The target is the PhnA protein from Myxococcia, possibly one domain of it: MAKGKDKHNAYQNALQLLGKDLARRAKSKCELSGTPGTLRIFDLEGFGTEPSLDHTLMVCPEVAAHLEHKGLKGAALHYLETAVWSELPVIRRAAVRILEAVDEPWAREAIDNAKMMDANTAEDDEVY
The binder is a nanobody, and this is the design we started from: EVQLVESGGGLVQAGGSLRLSCVASGITLGDSFLAWYRQPPGNERDWVATIRKSLEFQADSVKGRFTVSRDNAKNTLYLQMNSLEPEDTATYYCWDLDVHIWGQGTLVTVSS

Predicted starting complex, target first:
């Protein structure tokens, strides 16, 4: 019990150490929807993987719920049509994670657009 | 601050052509990530085309008929639409990913 709590505390501390870099990247806006307001760190890999800018992002509470596949109501998800075109792979990956839970033709097209962006930016990306 | 204003919409016969304009202010188009979307009456918005630097992507439904171009001196993005069909009827929107701004839209009606 104490050792499990110590691992969770270390993980949370590692996330907080990314906080300034993430806030600077996000420019006070949800990195998926562009909505200003209260943001939190979301880790696409979760507990068990060392936190990194490559799989963490700043999101508003509504988008955080969408990333957990909750509250997936059509009109609230249109930000995904634009998020798949982000220059940041982590943002495209996060958008696809939500889109995979949406069984609509527009969501399938958005996933395909994210794949087109991945293919066109892979040669330019640095390996880290 | 950043604004996108679409124009050039109107009524056109099937088989006809139109050129839409999107005038940008507050950004420089040469480095901007811009897209055209359209919303048919009573339907959700559909992606039409995206331009990023030297790359252009087009939806399959418009490939070969629509062309995106830009005039950096006028800070304007264009959508040339040829061989128009009734299913191309929609309000057309210009969009900027970096600032999450949509224009007000311009209506294109294609009659048979």
């Amino acid at each position: 019990m104490a050792k499990g709590k110590d691992k969770h505390n270390a993980y949370q501390n590692a996330l907080q150490l990314l906080g300034k870099d993430l806030a600077r990247r996000a420019k006070s806006k949800c990195e998926l929807s562009g909505t200003p307001g209260t943001l939190r760190i979301f880790d696409l890999e979760g507990f068990g993987t060392e936190p990194s800018l490559d799989h963490t992002l700043m999101v508003c509470p509504e988008v955080a719920a969408h990333l957990e596949h909750k509250g997936l109501k059509g009109a609230a998800l249109h930000y995904l049509e634009t998020a798949v075109w982000s220059e940041l792979p982590v943002i495209r990956r996060a958008a696809v994670r939500i889109l995979e839970a949406v069984d609509e033709p527009w969501a399938r097209e958005a996933i395909d657009n994210a794949k087109m962006m991945d293919a066109n930016t892979a040669e330019d990306d640095e390996v880290y | 601050e950043v604004q996108l204003v679409e124009s050039g919409g109107g009524l056109v016969q099937a088989g006809g052509s139109l050129r839409l304009s999107c005038v940008a202010s507050g950004i420089t188009l040469g480095d901007s990530f811009l897209a055209w979307y359209r919303q048919p009456p009573g339907n959700e918005r559909d992606w039409v085309a995206t331009i990023r630097k030297s790359l252009e992507f087009q939806a399959d439904s418009v490939k070969g008929r629509f062309t995106v171009s830009r005039d950096n001196a006028k800070n304007t993005l264009y959508l040339q639409m040829n061989s128009l069909e009734p299913e191309d009827t929609a309000t057309y929107y210009c969009w900027d990913l970096d600032v999450h701004i949509w224009g007000q839209g311009t209506l294109v009606t294609v009659s048979s």

Numbering ran straight along each chain. On the target, the site was mostly helical. W85 sat at its center, with E81 and T82 just before it, and N113, M116, M117 and N120 came from another helical stretch. Loop residues G34, S86 and E87 lay at the edges.

The starting binder covered W85 with F33 from CDR1, T50 and F57 from CDR2, L97 from CDR3, and the framework residues Y37 and W47. R52 formed a salt bridge with the target's E87, and L55 packed against N120. W95 and W102 met T82, H100 met G34, and E44 hydrogen-bonded to H78.

Everything here, structures and binding changes alike, was computed by a model judging predicted interfaces, not measured.

## Mutant 1: F33S, R52K, F57L

The outcome of F33S, R52K and F57L together: predicted to destabilize the complex with the target. The starting design stayed the best design so far. F33 in CDR1 had packed on W85 and M117, F57 in CDR2 on W85, M116 and N120, and R52 had paired with E87. The model gave no dependable pose for the mutant, so its new contacts are unknown. Trimming two aromatic side chains over a tryptophan may have cost packing, but the three substitutions came together.

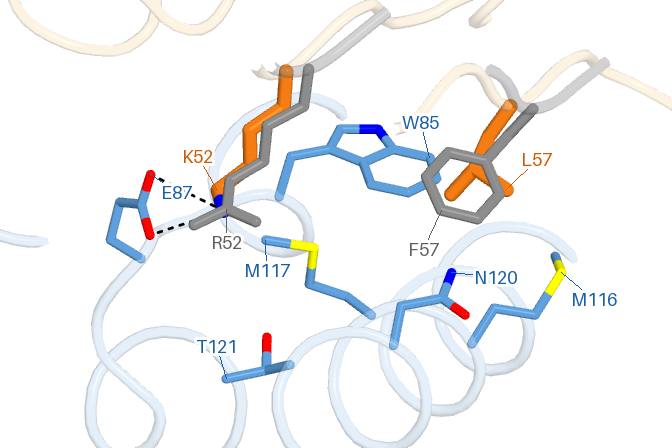
R52K and F57L in CDR2, with target residues W85, E87, M116, M117, N120 and T121. These views use one predicted model apiece and draw its polar contacts as dashes; the discussion ignores those that don't recur across predictions.

## Mutant 2: Q58Y, L97Y

If Q58Y and L97Y were made, binding to the target would probably be compromised, so the starting design was kept. Q58, in CDR2, had no steady contact with the target. L97, in CDR3, had packed on W85 and S86. Again the model could not place the mutant reliably, and the contacts don't say which tyrosine mattered.

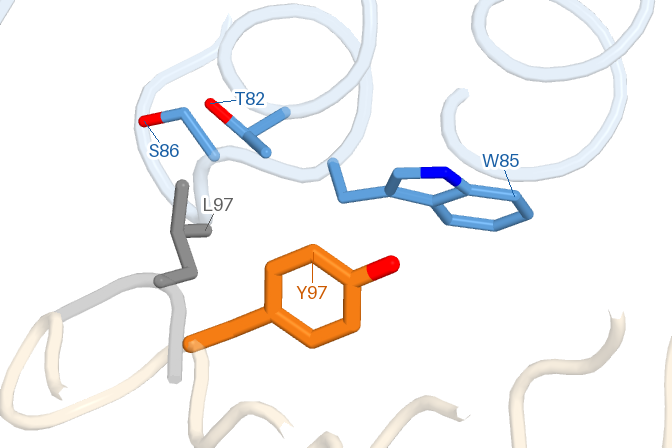
L97Y in CDR3, with target residues T82, W85 and S86.

## Mutant 3: R52F, H100T

Binding-wise, the R52F and H100T variant was predicted to be impaired, and the best design so far did not change. R52F removed the positive charge that had paired with the target's E87. H100T replaced the CDR3 side chain resting on G34. Losing the charge pair is a plausible reason, though the pose was too uncertain to check it.

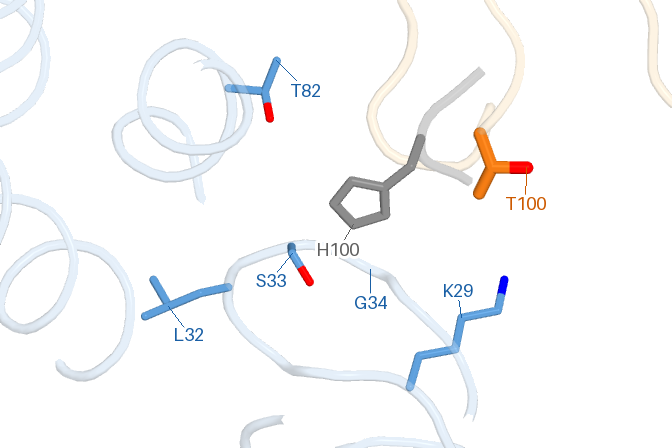
H100T in CDR3, with the mutant laid onto the earlier design's pose beside target residues K29, L32, S33, G34 and T82.

## Mutant 4: R52K, F57Y, H100K

The outcome of R52K, F57Y and H100K: predicted to destabilize the complex, leaving the starting design in place. R52K kept the positive charge facing E87, and F57Y kept an aromatic ring where F57 had covered W85, M116 and N120. H100K put a longer, charged side chain near G34. With no trustworthy pose, even these fairly conservative CDR2 changes could not be cleared or blamed.

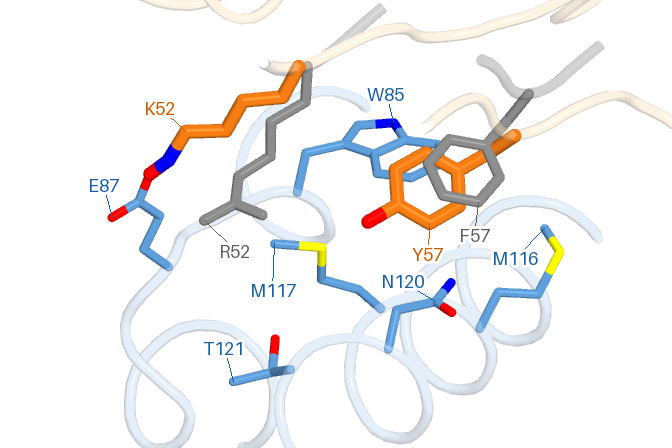
F57Y and R52K in CDR2, with target residues W85, E87, M116, M117, N120 and T121.

## Mutant 5: T50S, R52K, L55K

If T50S, R52K and L55K were made, binding would probably be compromised. The starting design remained the best. All three positions are in CDR2: T50 had packed on W85, R52 had paired with E87, and L55 had packed on N120. The mutant's own contacts could not be read with confidence. One possible reason is that lysine at 55 gave up a nonpolar contact.

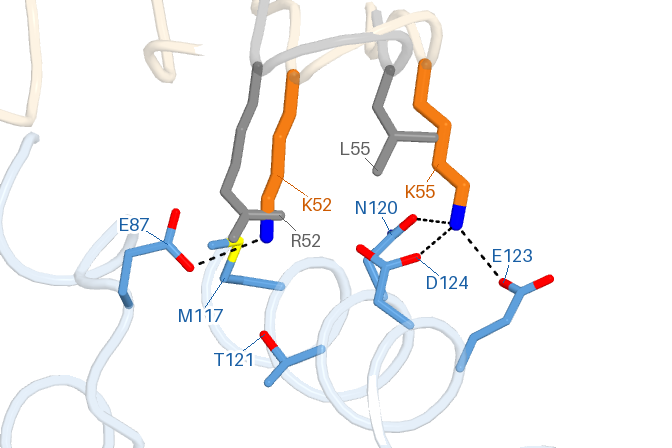
R52K and L55K in CDR2, with target residues E87, M117, N120, T121, E123 and D124.

## Mutant 6: L55N, L97Y

Binding-wise, the L55N and L97Y variant was predicted to be much improved, and it became the best design so far. N55 only grazed N120 and E123, where L55 had packed on N120. In CDR3, Y97 kept W85 and reached T82, but no longer met S86. Nearby, R52 gained packing on M117 and a hydrogen bond to N120. On the other side of the ledger, E44 lost its bond to H78, and the binder's D46 came near E81, a like charge. The better-connected arginine may have helped, but neither substitution can claim the gain alone.

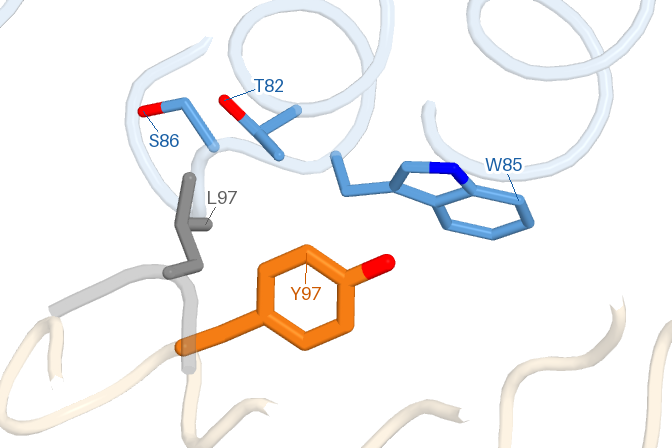
L97Y in CDR3, with target residues T82, W85 and S86.

## Mutant 7: L29I, N55L

The outcome of L29I and N55L: predicted to destabilize the complex strongly, so mutant 6 stayed the best design so far. L29, in CDR1, had no steady contact. N55L restored the starting leucine where asparagine had lightly touched N120 and E123. Putting a nonpolar side chain back beside polar neighbors may have hurt, but the model settled on no firm pose.

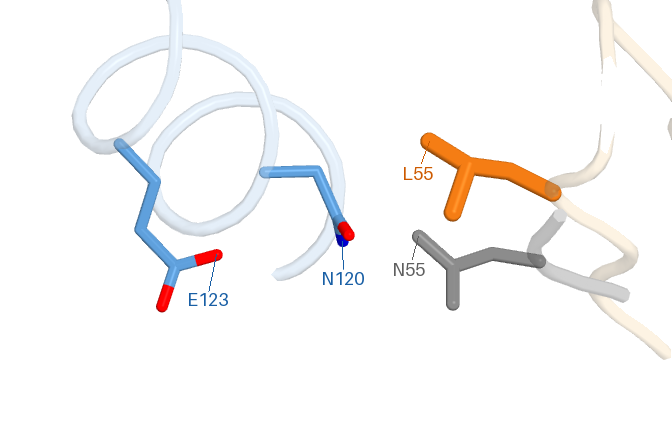
N55L in CDR2, with target residues N120 and E123.

## Mutant 8: F33I, V99D

If F33I and V99D were made, binding would probably be improved, and this mutant was carried forward as the new best. I33 still packed on W85 and E87 but let go of M117. D99, in CDR3, touched nothing steadily, as V99 had before it. Elsewhere, the binder's R45 gained a salt bridge with E81, R52 added packing on E87 and T121, and D46 no longer crowded E81. Better charge matching around E81 is a reasonable guess at the cause.

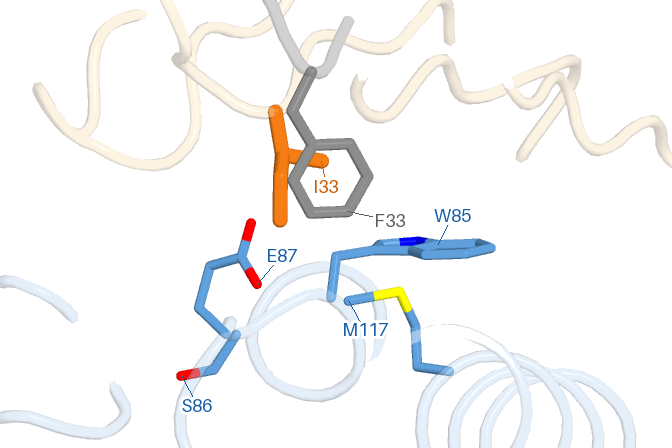
F33I in CDR1, with target residues W85, S86, E87 and M117.

## Mutant 9: N55L, Y97F

Binding-wise, the N55L and Y97F variant was predicted to be badly impaired, and mutant 8 was kept. In that design N55 both packed on N120 and hydrogen-bonded to it; L55 only brushed it. Y97 had met T82 and S86, with a hydrogen bond to S86. F97 still packed on both and added A83, but lost that bond. Both substitutions removed a polar group that had been in use, which probably mattered.

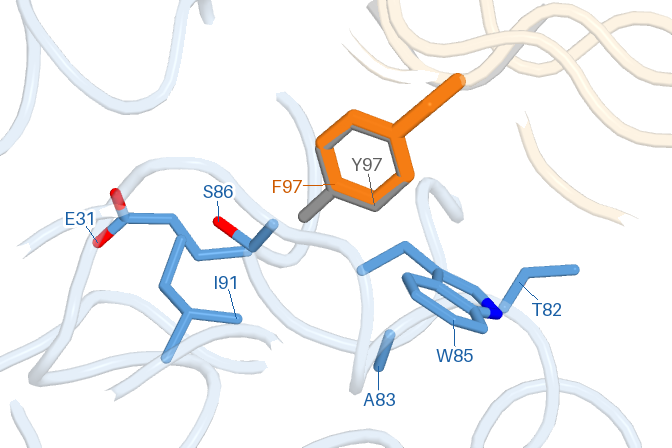
Y97F in CDR3, with target residues E31, T82, A83, W85, S86 and I91.

## Mutant 10: L29I, S32D, K53G

The outcome of L29I, S32D and K53G: predicted to destabilize the complex strongly, leaving mutant 8 the best design so far. The two CDR1 positions, 29 and 32, had no steady contact before or after. In CDR2, K53 had formed a salt bridge with the target's D124, and glycine could not. The whole pose also shifted, moving Y37 from E81 toward H78 and T82. The lost charge pair is the likeliest culprit, but not an isolated one.

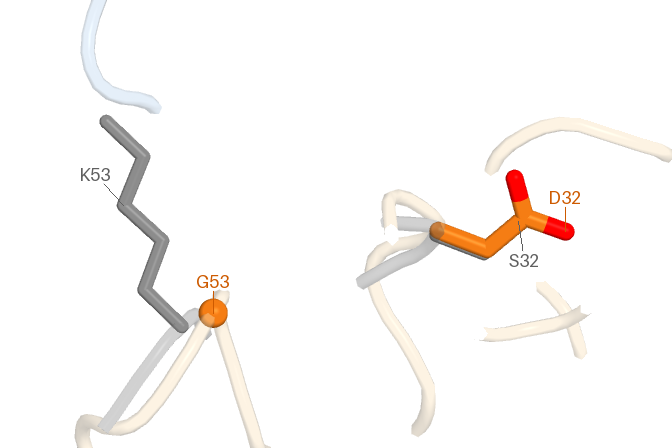
K53G and S32D, with the old binder laid onto the new pose and no target residue close enough to be drawn.

## Mutant 11: F57Y, D99E

If F57Y and D99E were made, binding would probably be compromised, so mutant 8 stayed. Y57 held on to W85, M116 and N120 and even gained a hydrogen bond to N120. E99 just reached K29. Meanwhile R52 lost its own bond to N120 and its packing on T121. The new bond may simply have replaced the arginine's.

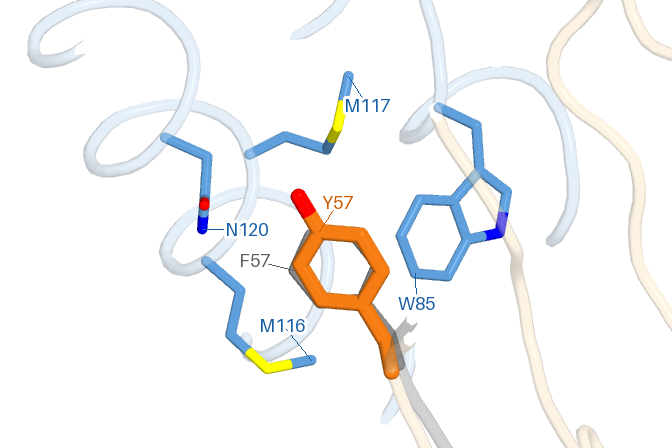
F57Y in CDR2, with target residues W85, M116, M117 and N120.

## Mutant 12: T50I, F57Y, D99S

Binding-wise, the T50I, F57Y and D99S variant was predicted to be impaired, and mutant 8 was kept. I50 still packed on W85. Y57 bonded to N120 and packed on M116, but no longer covered W85. S99, like D99, had no steady contact. R52 came off E87, and N55 lost its bond to N120. Less aromatic cover on W85 is one likely cost.

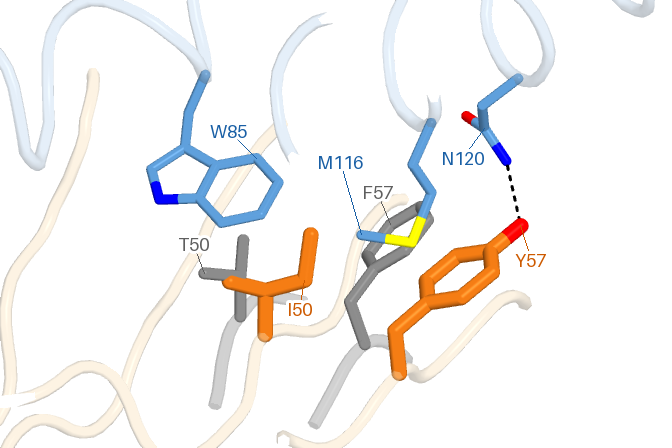
F57Y and T50I in CDR2, with target residues W85, M116 and N120.

## Mutant 13: I33M, F57V, Y97T

The outcome of I33M, F57V and Y97T: predicted to destabilize the complex strongly. Mutant 8 remained the best design so far. I33 had packed on W85 and E87, F57 on W85, M116 and N120, and Y97 on T82 and S86. No reliable pose came back. Two aromatic side chains were lost at once, which may have thinned the packing.

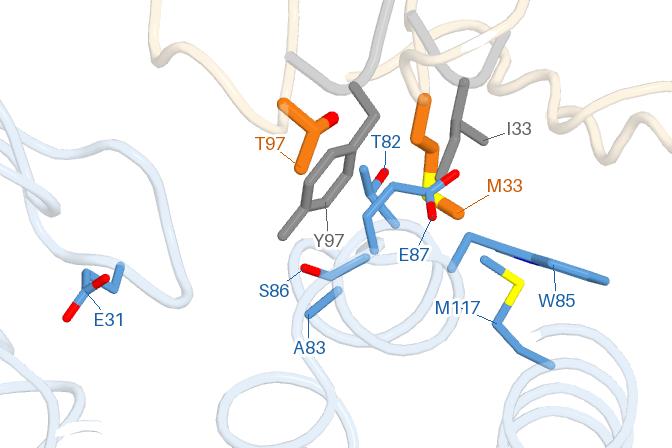
I33M and Y97T, with target residues E31, T82, A83, W85, S86, E87 and M117.

## Mutant 14: E56T, D98K

If E56T and D98K were made, binding would probably be about the same, and mutant 8 was kept. E56, in CDR2, and D98, in CDR3, had no steady target contact, and neither did their replacements. Yet Y37 lost its packing on E81, and R45 its salt bridge with E81. The contacts don't explain why those losses appeared to cost nothing.

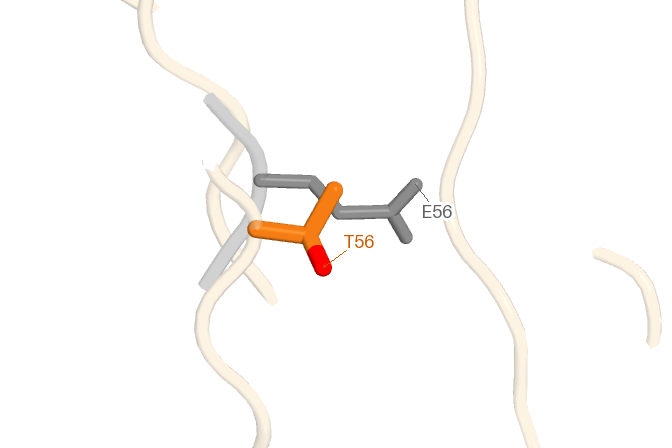
E56T in CDR2, with no target residue close enough to be drawn.

## Mutant 15: I33A, Y97V, D99T

Binding-wise, the I33A, Y97V and D99T variant was predicted to be improved, and it became the best design so far. A33 kept W85 but gave up E87. V97 packed on W85, giving up T82 and S86, including the hydrogen bond to S86. T99 gained a hydrogen bond to K29 through its backbone. That bond may have helped, but the contacts don't fully account for a gain made with smaller side chains.

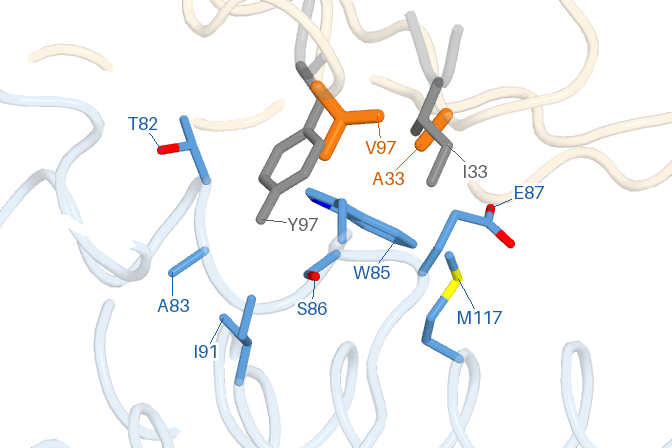
Y97V and I33A, with target residues T82, A83, W85, S86, E87, I91 and M117.

## Mutant 16: A59L, W95Y

The outcome of A59L and W95Y: predicted to destabilize the complex strongly, so mutant 15 stayed. In CDR3, W95 had packed on T82 and W85; Y95 held only T82. In CDR2, A59 had grazed E109, and L59 did not. A33 also lost W85, and W47 lost E109. The smaller aromatic at 95 probably weakened the grip on W85, though A59L came with it.

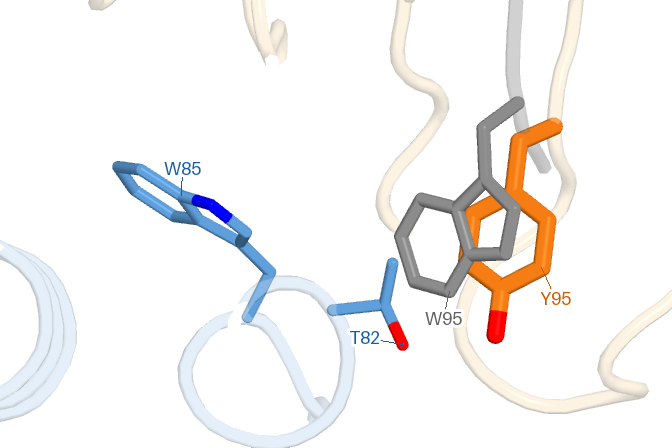
W95Y in CDR3, with target residues T82 and W85.

## Mutant 17: T50S, N55S

If T50S and N55S were made, binding would probably be badly compromised, and mutant 15 was kept. S50 still packed on W85. S55 kept the hydrogen bond to N120 but lost the packing N55 had added, and A33 came away from W85. Serine's smaller size is a plausible reason at both positions.

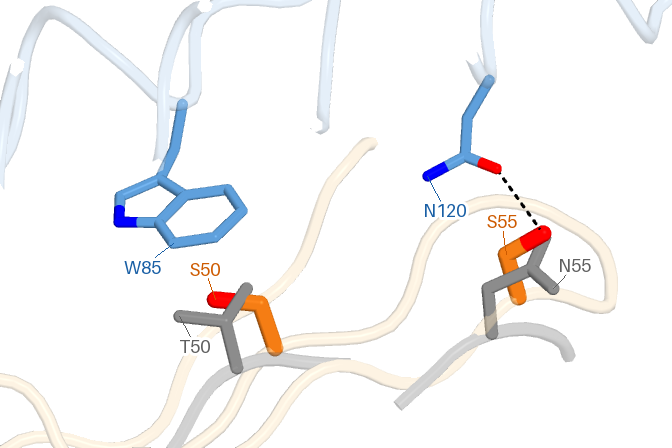
T50S and N55S in CDR2, with target residues W85 and N120.

## Where the design ended

The overall best was mutant 15, predicted to bind far better than the starting design, from which it differs by F33A, L55N, L97V and V99T: EVQLVESGGGLVQAGGSLRLSCVASGITLGDSALAWYRQPPGNERDWVATIRKSNEFQADSVKGRFTVSRDNAKNTLYLQMNSLEPEDTATYYCWDVDTHIWGQGTLVTVSS

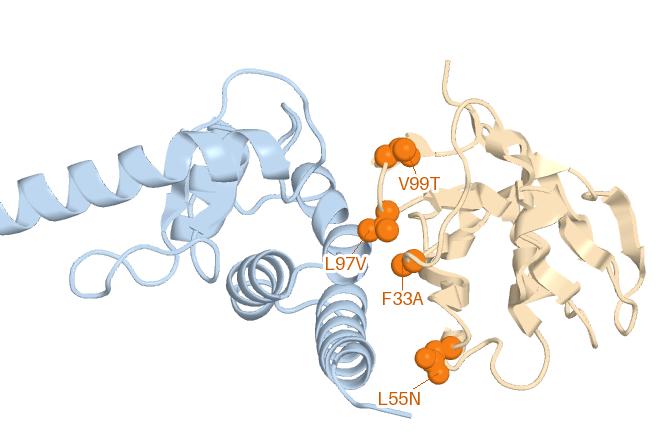
The whole final complex, with the target in pale blue, the binder in pale orange, and the side chains that differ from the start as orange spheres.

## What this target wants from a binder

The predictions favor a broad, largely nonpolar cover over W85. In the final design W47, F57 and W95 supplied aromatic bulk there, with Y37, T50, A33 and V97 around them. Every mutant that changed F57, to leucine, tyrosine or valine, was predicted to be worse, and so was the one that changed W95. Each carried other substitutions, so the advice is to keep these aromatics, not to treat them as proven.

Around that center, the target's acidic residues call for positive charge. R52 reached E87 and D124, and K53 also paired with D124. Replacing R52 with lysine or phenylalanine never helped, so charge alone may not be enough, though it was never changed by itself.

At 55, asparagine suited N120 better than leucine or serine in the predictions, pointing to a side chain that can both bond and pack. T50 is best left alone, since neither serine nor isoleucine came out ahead.

Positions 33 and 97 depended more on context. Alanine and isoleucine at 33 appeared in improved designs, serine and methionine in worse ones. At 97, valine ended up in the best design, and tyrosine had mixed results. At 99, aspartate and threonine came with gains, glutamate and serine with losses, so no simple side-chain rule emerges.

Avoid giving up the charges facing E87 and D124, or trading aromatic cover on W85 for one extra hydrogen bond. Positions 56 and 98, away from the contacts, looked freer to vary.